A methionine at the start of a helix in TrbC, a protein from Enterobacterales, lies where two helices of a 90-residue minibinder meet this target. The structures and outcomes described here are all computed predictions, not measurements.

Target sequence: MRQNPLSADDARFIGELKQRQRENLQDKPTHGALYFVSFAIPQAGLKRMLTEARRYDIPATLRGMVNNDMKTTATAVMALVQDGSASGVAIDPTRFREYGITSVPSLVVYCEASHDVIRGNIHLKQALEKVVEKGECRDEAQQLLNKGEAR

Starting binder: MTYQQKIILVLQLFDVVLFNDVSDKNMEDFAEFLGLVPLDALVEIIIAKYSDEDVKKMLDKLARFLKRNDNEQIIEFYKVLKKYYEERNQ

Predicted starting complex, target first:
């Protein structure tokens, strides 16, 4: 299949995606956060949750497929893409197992020696604030809060 | 959908195939979405985004599907992805 010439905006978009490198290394970030959601959350709520995650630069992870059906899943993803909500989202159930996540939404904040899990349908700002107050990874939670407030 | 939205959609569906056990029917449906975007552009992004381990895992899944099925879009995707993967790992 031969490509048509790209618009300047499309070429920049592709170039930016290529500049984000995933190194084939065993190194994982020692500090960060993950936000866990699923397509079982009604779309309006899911969209709000993903928008909040982007504000704080927190990657979001969806549990898996909708009804084990590719076309139904694609329809759900398409709705997020069209609203601009799909950026920074992965469909990766292995992260759920890694942190033992059994309910959504859940926030994990991790640091070198530990992690904190905040479960429940609360706004991400409030979840991060709970980690700052009571968590093992409070410095990371504070940095994420500062980043989101600067926006 | 814009070109950028099609790319994002197909990359999200790539995640589904990579990280989940998908049926042959689901793989055939995925192949239809591969037709939304130029394969070379998509593969260049995949190579930049995913580890060698993940790309190899996808290549293995595609190869297993192709042992059981004759799908032109998956054949072409496999060939292009394998070409870029091997060029990266020289």
């Amino acid at each position: 299949m031969r490509q048509n010439p790209l618009s300047a905006d499309d070429a920049r978009f592709i170039g930016e995606l290529k500049q984000r490198q995933r190194e084939n290394l065993q190194d994982k970030p020692t500090h960060g956060a993950l936000y866990f959601v699923s397509f079982a959350i009604p779309q309006a709520g899911l969209k709000r949750m993903l928008t909040e995650a982007r504000r704080y630069d927190i990657p979001a992870t969806l549990r898996g497929m909708v009804n084990n059906d590719m076309k139904t899943t694609a329809t759900a993803v398409m709705a997020l893409v069209q609203d601009g909500s799909a950026s920074g989202v992965a469909i990766d159930p292995t992260r759920f197992r890694e942190y033992g996540i059994t309910s959504v939404p859940s926030l994990v904040v991790y640091c070198e020696a530990s992690h904190d899990v905040i479960r429940g349908n609360i706004h991400l700002k409030q979840a991060l604030e709970k980690v700052v107050e009571k968590g093992e990874c409070r410095d990371e939670a504070q940095q994420l809060l500062n980043k989101g407030e600067a926006r | 959908m814009t070109y950028q939205q099609k790319i994002i959609l197909v990359l999200q569906l790539f995640d589904v195939v990579l990280f989940n056990d998908v049926s042959d029917k689901n793989m055939e449906d995925f192949a239809e979405f591969l037709g939304l975007v130029p394969l070379d552009a998509l593969v260049e992004i995949i190579i930049a985004k995913y580890s060698d381990e993940d790309v190899k895992k996808m290549l293995d899944k595609l190869a297993r599907f192709l042992k059981r099925n004759d799908n032109e879009q998956i054949i072409e995707f496999y060939k292009v992805l394998k070409k870029y993967y091997e060029e990266r790992n020289q």

That methionine is target M70. Binder helix 1 runs along a largely nonpolar surface that includes target F13, M70, V77 and I91. Helix 2 covers target M70 and K71, and helix 3 rests against target I14, L17 and K18. Each step makes replacements in the binder, starting from the best design so far, and only improvements are carried forward.

Q: Is there any predicted binding penalty from A41D?

A: None, and no bonus either. In helix 3, alanine has no lasting target contact, and aspartate only grazes target L6. The binder shifts, trading some contacts for others.

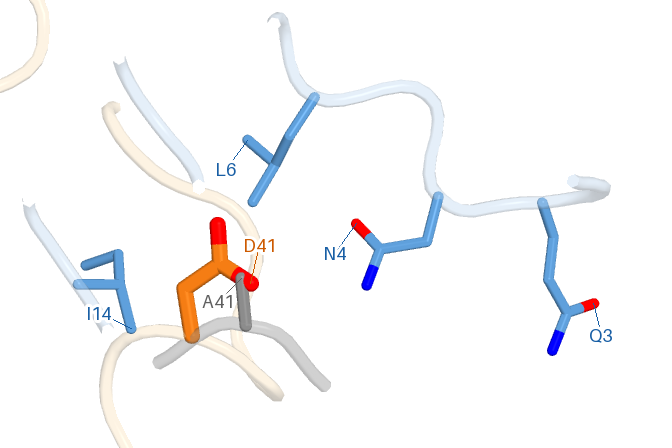
A41D near target L6 and I14, with the old side chain gray, the new one orange and target residues blue. Here and below, any dashes link polar atoms that lie close in one sampled model; the text goes by what most predictions agree on, which may be fewer bonds.

Q: May I ask whether L9V/L13A/V17L is bad news for predicted binding?

A: Yes, it's bad news. The shortened helix 1 side chains at 9 and 13 lose target V77 and A74 respectively, while the new leucine meets target M70 and the binder moves. Poorer filling of the nonpolar surface is a plausible cause.

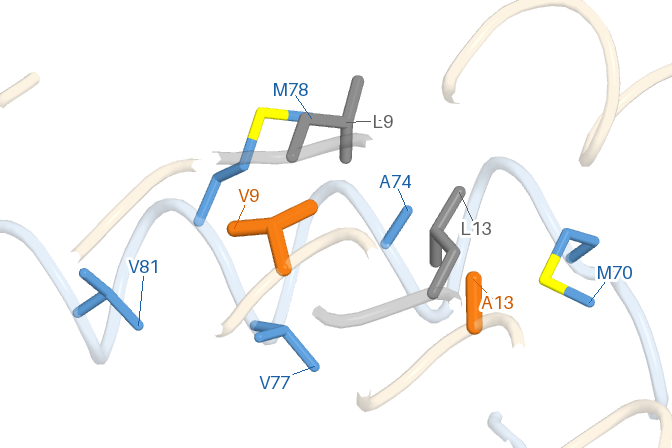
L9V/L13A beside target M70, A74, V77 and M78.

Q: If N26F/Y50D were the only difference from the best design so far, would predicted binding remain the same?

A: Yes, about the same. In helix 2, phenylalanine gives up asparagine's hydrogen bonds to the backbone of target N68 and M70 but reaches target M65, which may compensate. Binder loop position 50 has no regular partner either way.

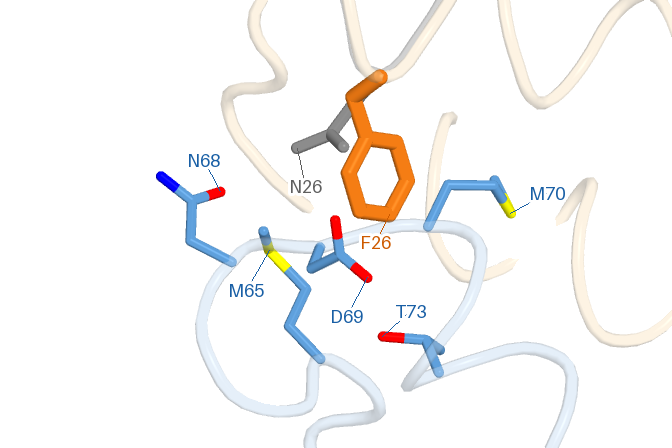
N26F among target M65, N68, D69 and M70.

Q: Does L13Y/A41Y hurt or help modelled binding?

A: It hurts badly. Binder L13 normally nestles against target M70 and A74, where a tyrosine ring may be too bulky. The variant cannot be placed reliably, however, so contacts cannot tell us which replacement is responsible.

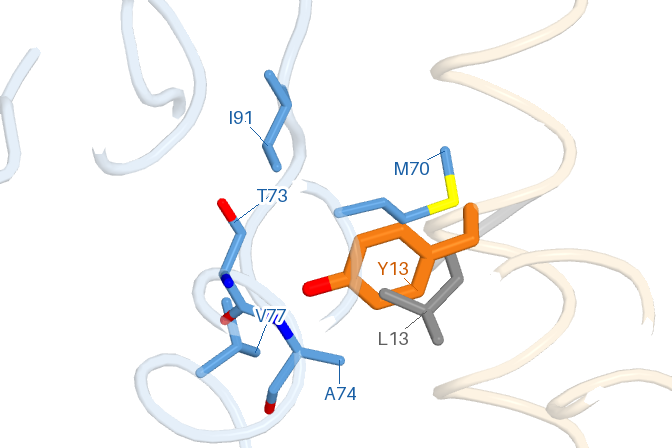
L13Y with target M70, T73, A74 and V77.

Q: Is any binding penalty expected from F19Y/N20Y/Y50I?

A: None; it's a bonus, and all three replacements are kept. At the end of helix 1, binder Y19 retains target D92 and adds target P93 and T94. In the adjoining loop, binder Y20 stays on target P93 and gains a hydrogen bond to the target G64 backbone. Binder I50 has no steady partner. Broader coverage of this patch may explain the gain, though no replacement is tested alone.

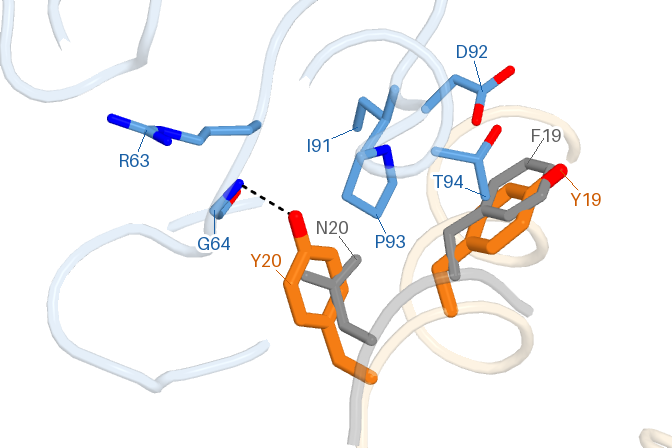
F19Y/N20Y beside target G64, D92, P93 and T94.

Q: If you don't mind my asking, is Q12K/A48S bad news for computed binding?

A: No, neither good nor bad. In helix 1, lysine preserves glutamine's contact with target V77 and its hydrogen bond to the target V89 backbone, as another long donor can. In helix 3, serine touches target K18 where alanine touches target R22.

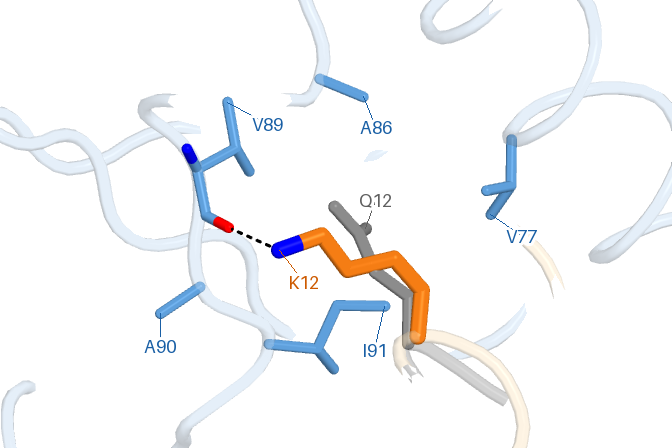
Q12K near target V77 and V89.

Q: With Q4K/L13M/D15I as the only difference, would predicted binding stay level?

A: No, it would fall sharply. Along helix 1, lysine loses glutamine's hydrogen bond to target D10, methionine spreads onto target T73 and V77, and isoleucine reaches beyond target I91 to P93. Binder Q12 also loses its backbone hydrogen bond. The added packing apparently cannot offset the losses, but the blame cannot be divided.

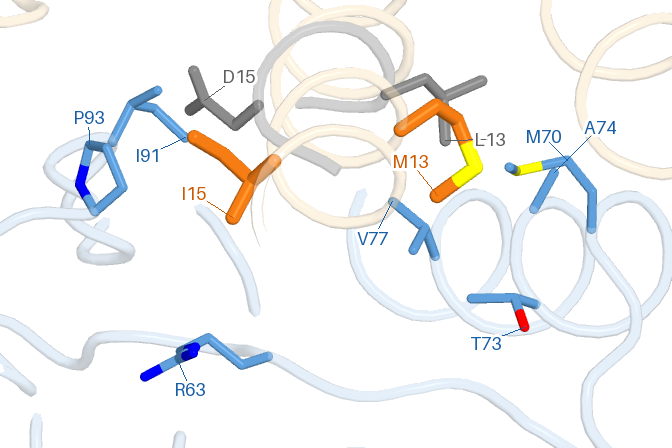
L13M/D15I with target M70, V77, I91 and P93.

Q: Would you say N26R/I45D hurts or helps predicted binding?

A: It hurts greatly. Arginine touches target M65 but abandons asparagine's backbone hydrogen bonds. In helix 3, isoleucine lies against target I14, L17 and K18, whereas aspartate scarcely reaches target L17, and the binder shifts. A charge probably suits this greasy patch poorly, although either replacement could contribute.

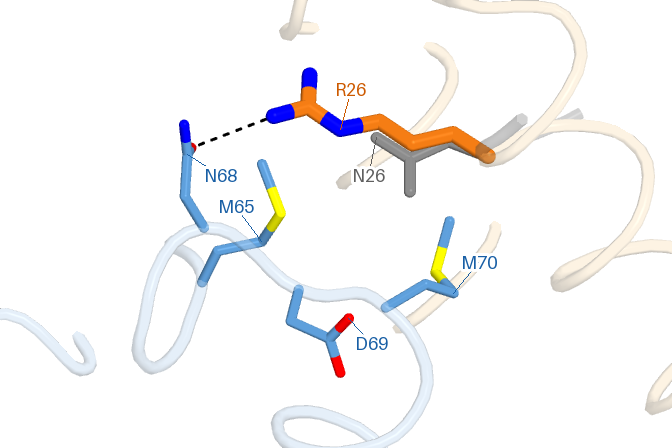
N26R near target M65, N68 and M70.

Q: Does Y3E carry any modelled binding penalty?

A: None, nor any bonus. Early in helix 1, tyrosine covers target L6, D10 and I14, while glutamate keeps only target L6. The ring therefore seems dispensable.

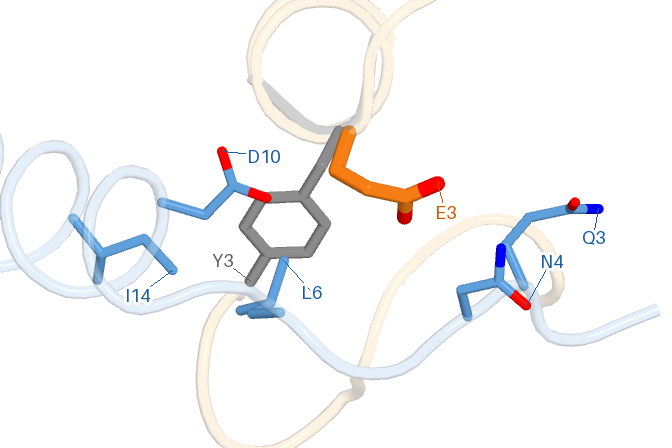
Y3E beside target L6, D10 and I14.

Q: May I ask if Q12D is bad news for expected binding?

A: No, it makes little difference. The shorter aspartate loses the hydrogen bond to target V89, but keeps target V77 and adds target I91. Binder D15 meanwhile bonds to the target I91 backbone, perhaps balancing the loss.

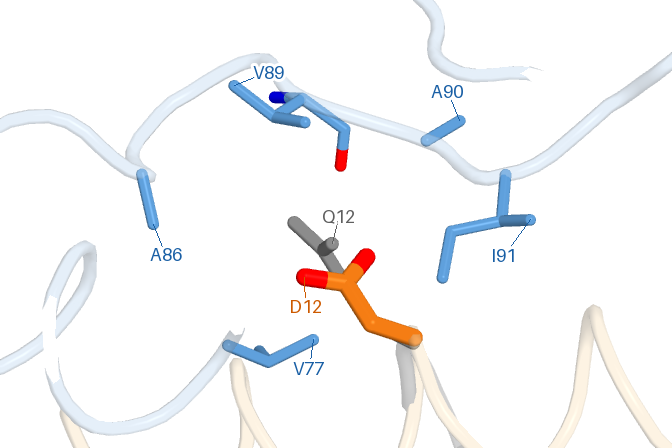
Q12D with target V77, V89 and I91.

Q: If only Y20M/A48Y changed, would computed binding remain the same?

A: Yes, roughly. Methionine trades the hydrogen bond to target G64 for contact with target M65. The new tyrosine adds target K18 and a hydrogen bond to target R22, so gains and losses may cancel.

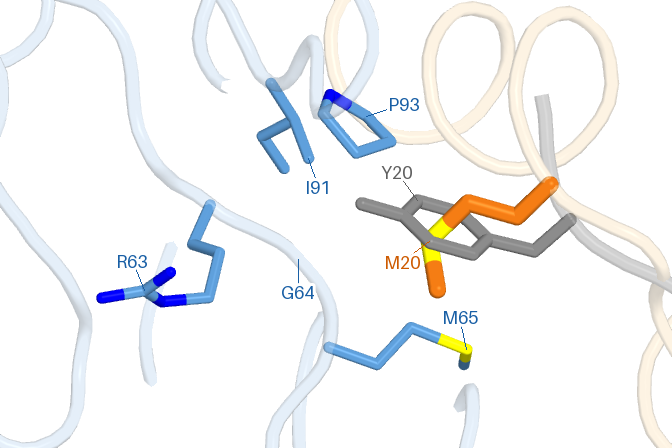
Y20M near target G64, M65 and P93.

Q: Is N26Y/D29F predicted to hurt or help binding?

A: To hurt, severely. Helix 2 gives up both the asparagine that bonds to the target backbone and the aspartate that pairs with target K71. Removing a like charge near target D69 is seemingly no compensation, but the variant's placement is too uncertain to reveal new contacts.

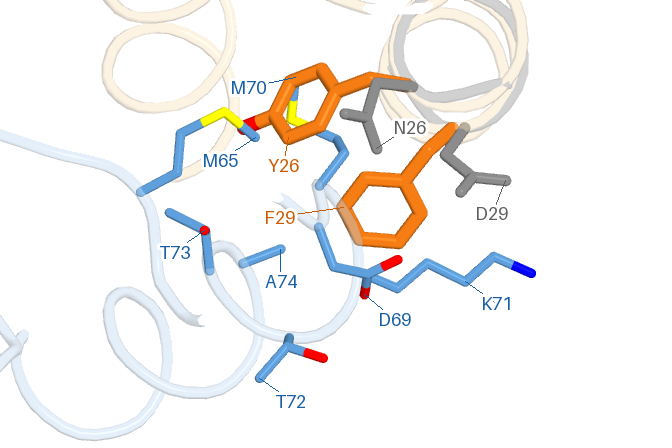
N26Y/D29F laid onto the earlier design's pose, beside target D69, M70 and K71.

Q: Any predicted binding penalty from L13Y/Y19F/N26D?

A: Yes, a large one. The replacements add bulk by target A74, remove a hydroxyl near target T94 and put an acid near target D69. Crowding or repulsion could be responsible, but there is no trustworthy arrangement in which to check.

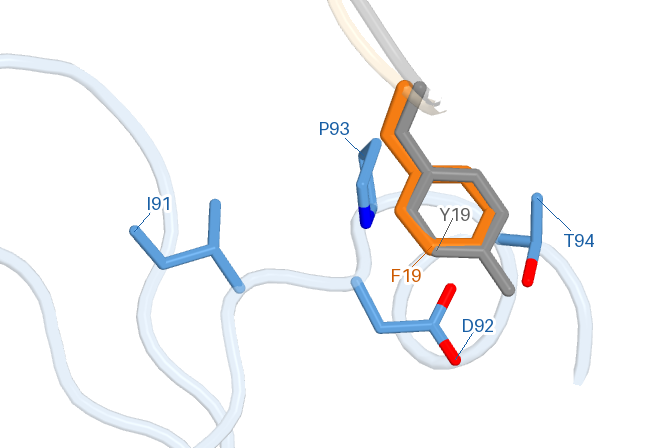
Y19F with target D92, P93 and T94.

Q: Could you tell me whether V22L/A41D is bad news for modelled binding?

A: It's good news, and both replacements join the best design so far. In the loop after helix 1, valine only brushes target M65, while the longer leucine settles against it. Aspartate again just skims target L6. Since A41D alone is neutral in the starting design, the leucine's nonpolar contact is the likelier cause.

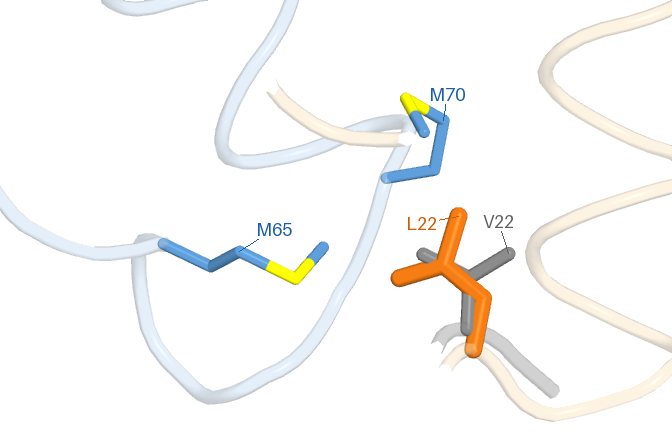
V22L beside target M65 and M70.

Q: If Q12L were the only difference, would predicted binding be unchanged?

A: No, it would increase, so the replacement is kept. Leucine forfeits glutamine's hydrogen bond but lies against target V77, V89, A90 and I91, and binder D15 gains a hydrogen bond to the target I91 backbone. With no gain from the lysine or aspartate variants, this spot appears to tolerate polar groups yet prefer a nonpolar one.

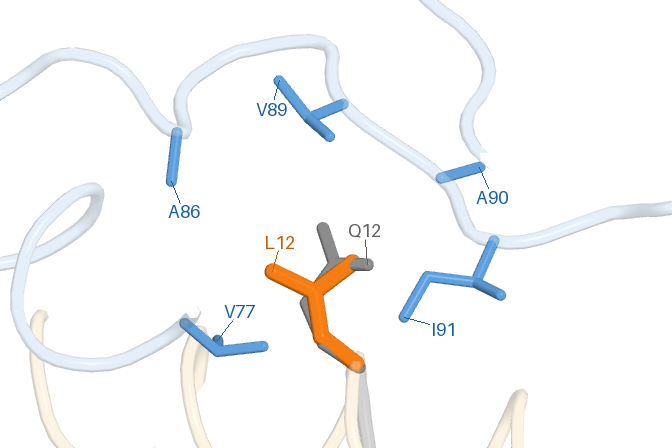
Q12L among target V77, V89, A90 and I91.

Q: Does D15I hurt or help computed binding?

A: It hurts a great deal. Isoleucine touches target P93 but cannot make aspartate's hydrogen bond to the target I91 backbone, and binder L12 loses target V89 and A90. The aspartate may hold helix 1 against this strand, which could also help explain the Q4K/L13M/D15I result.

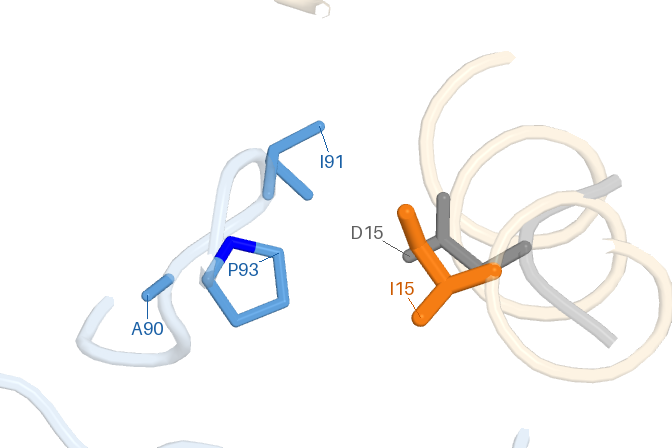
D15I near target A90, I91 and P93.

Q: Is a binding penalty predicted for L13Y/E32M?

A: Yes, a heavy one. Tyrosine keeps target M70 but loses target A74, methionine in helix 2 drops glutamate's salt bridge to target K71, and the binder changes position. Every variant containing L13Y fares much worse, suggesting a poor fit for the ring, though it always comes with other replacements.

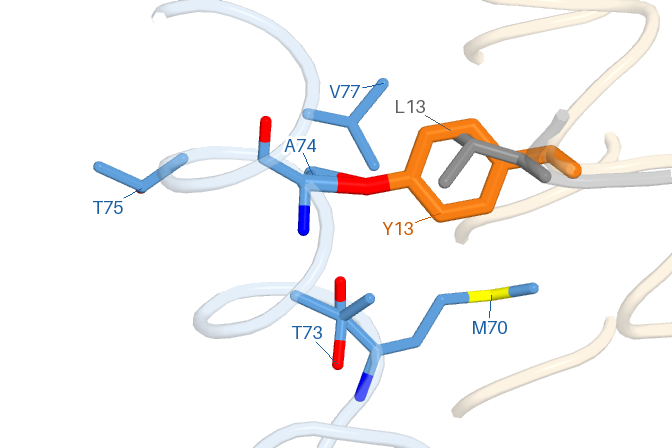
L13Y beside target M70, A74 and V77.

The best design overall carries Q12L/F19Y/N20Y/V22L/A41D/Y50I. It is predicted to bind far better than the start, with a confidently modelled interface in which binder D41 now forms a salt bridge with target R2.

Final binder: MTYQQKIILVLLLFDVVLYYDLSDKNMEDFAEFLGLVPLDDLVEIIIAKISDEDVKKMLDKLARFLKRNDNEQIIEFYKVLKKYYEERNQ

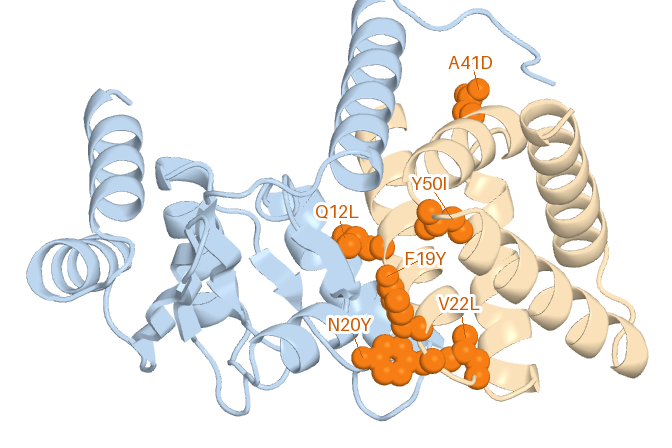
The whole final complex, with the target pale blue, the binder pale orange and side chains that differ from the start as orange spheres.

Against this target, the predictions favor a closely fitted nonpolar face on helix 1, with binder L9, L12 and L13 covering target M70, A74, V77, M78 and the strand around I91. Alongside it they favor binder D15, bonded to that strand's backbone. Leucine at 12 and aspartate at 15 have the clearest support, because single replacements test them. Combined replacements point to tyrosines at binder 19 and 20 near target P93, and leucine at 22 against target M65. Binder positions 3, 41, 48 and 50 appear more forgiving.

On less direct evidence, the predictions favor keeping binder I45 nonpolar, the acids at 29 and 32 facing target K71, and asparagine at 26, although phenylalanine is tolerated there. They argue against trading binder D15 for isoleucine and, more tentatively, against shrinking L9 or making L13 either smaller or bulkier.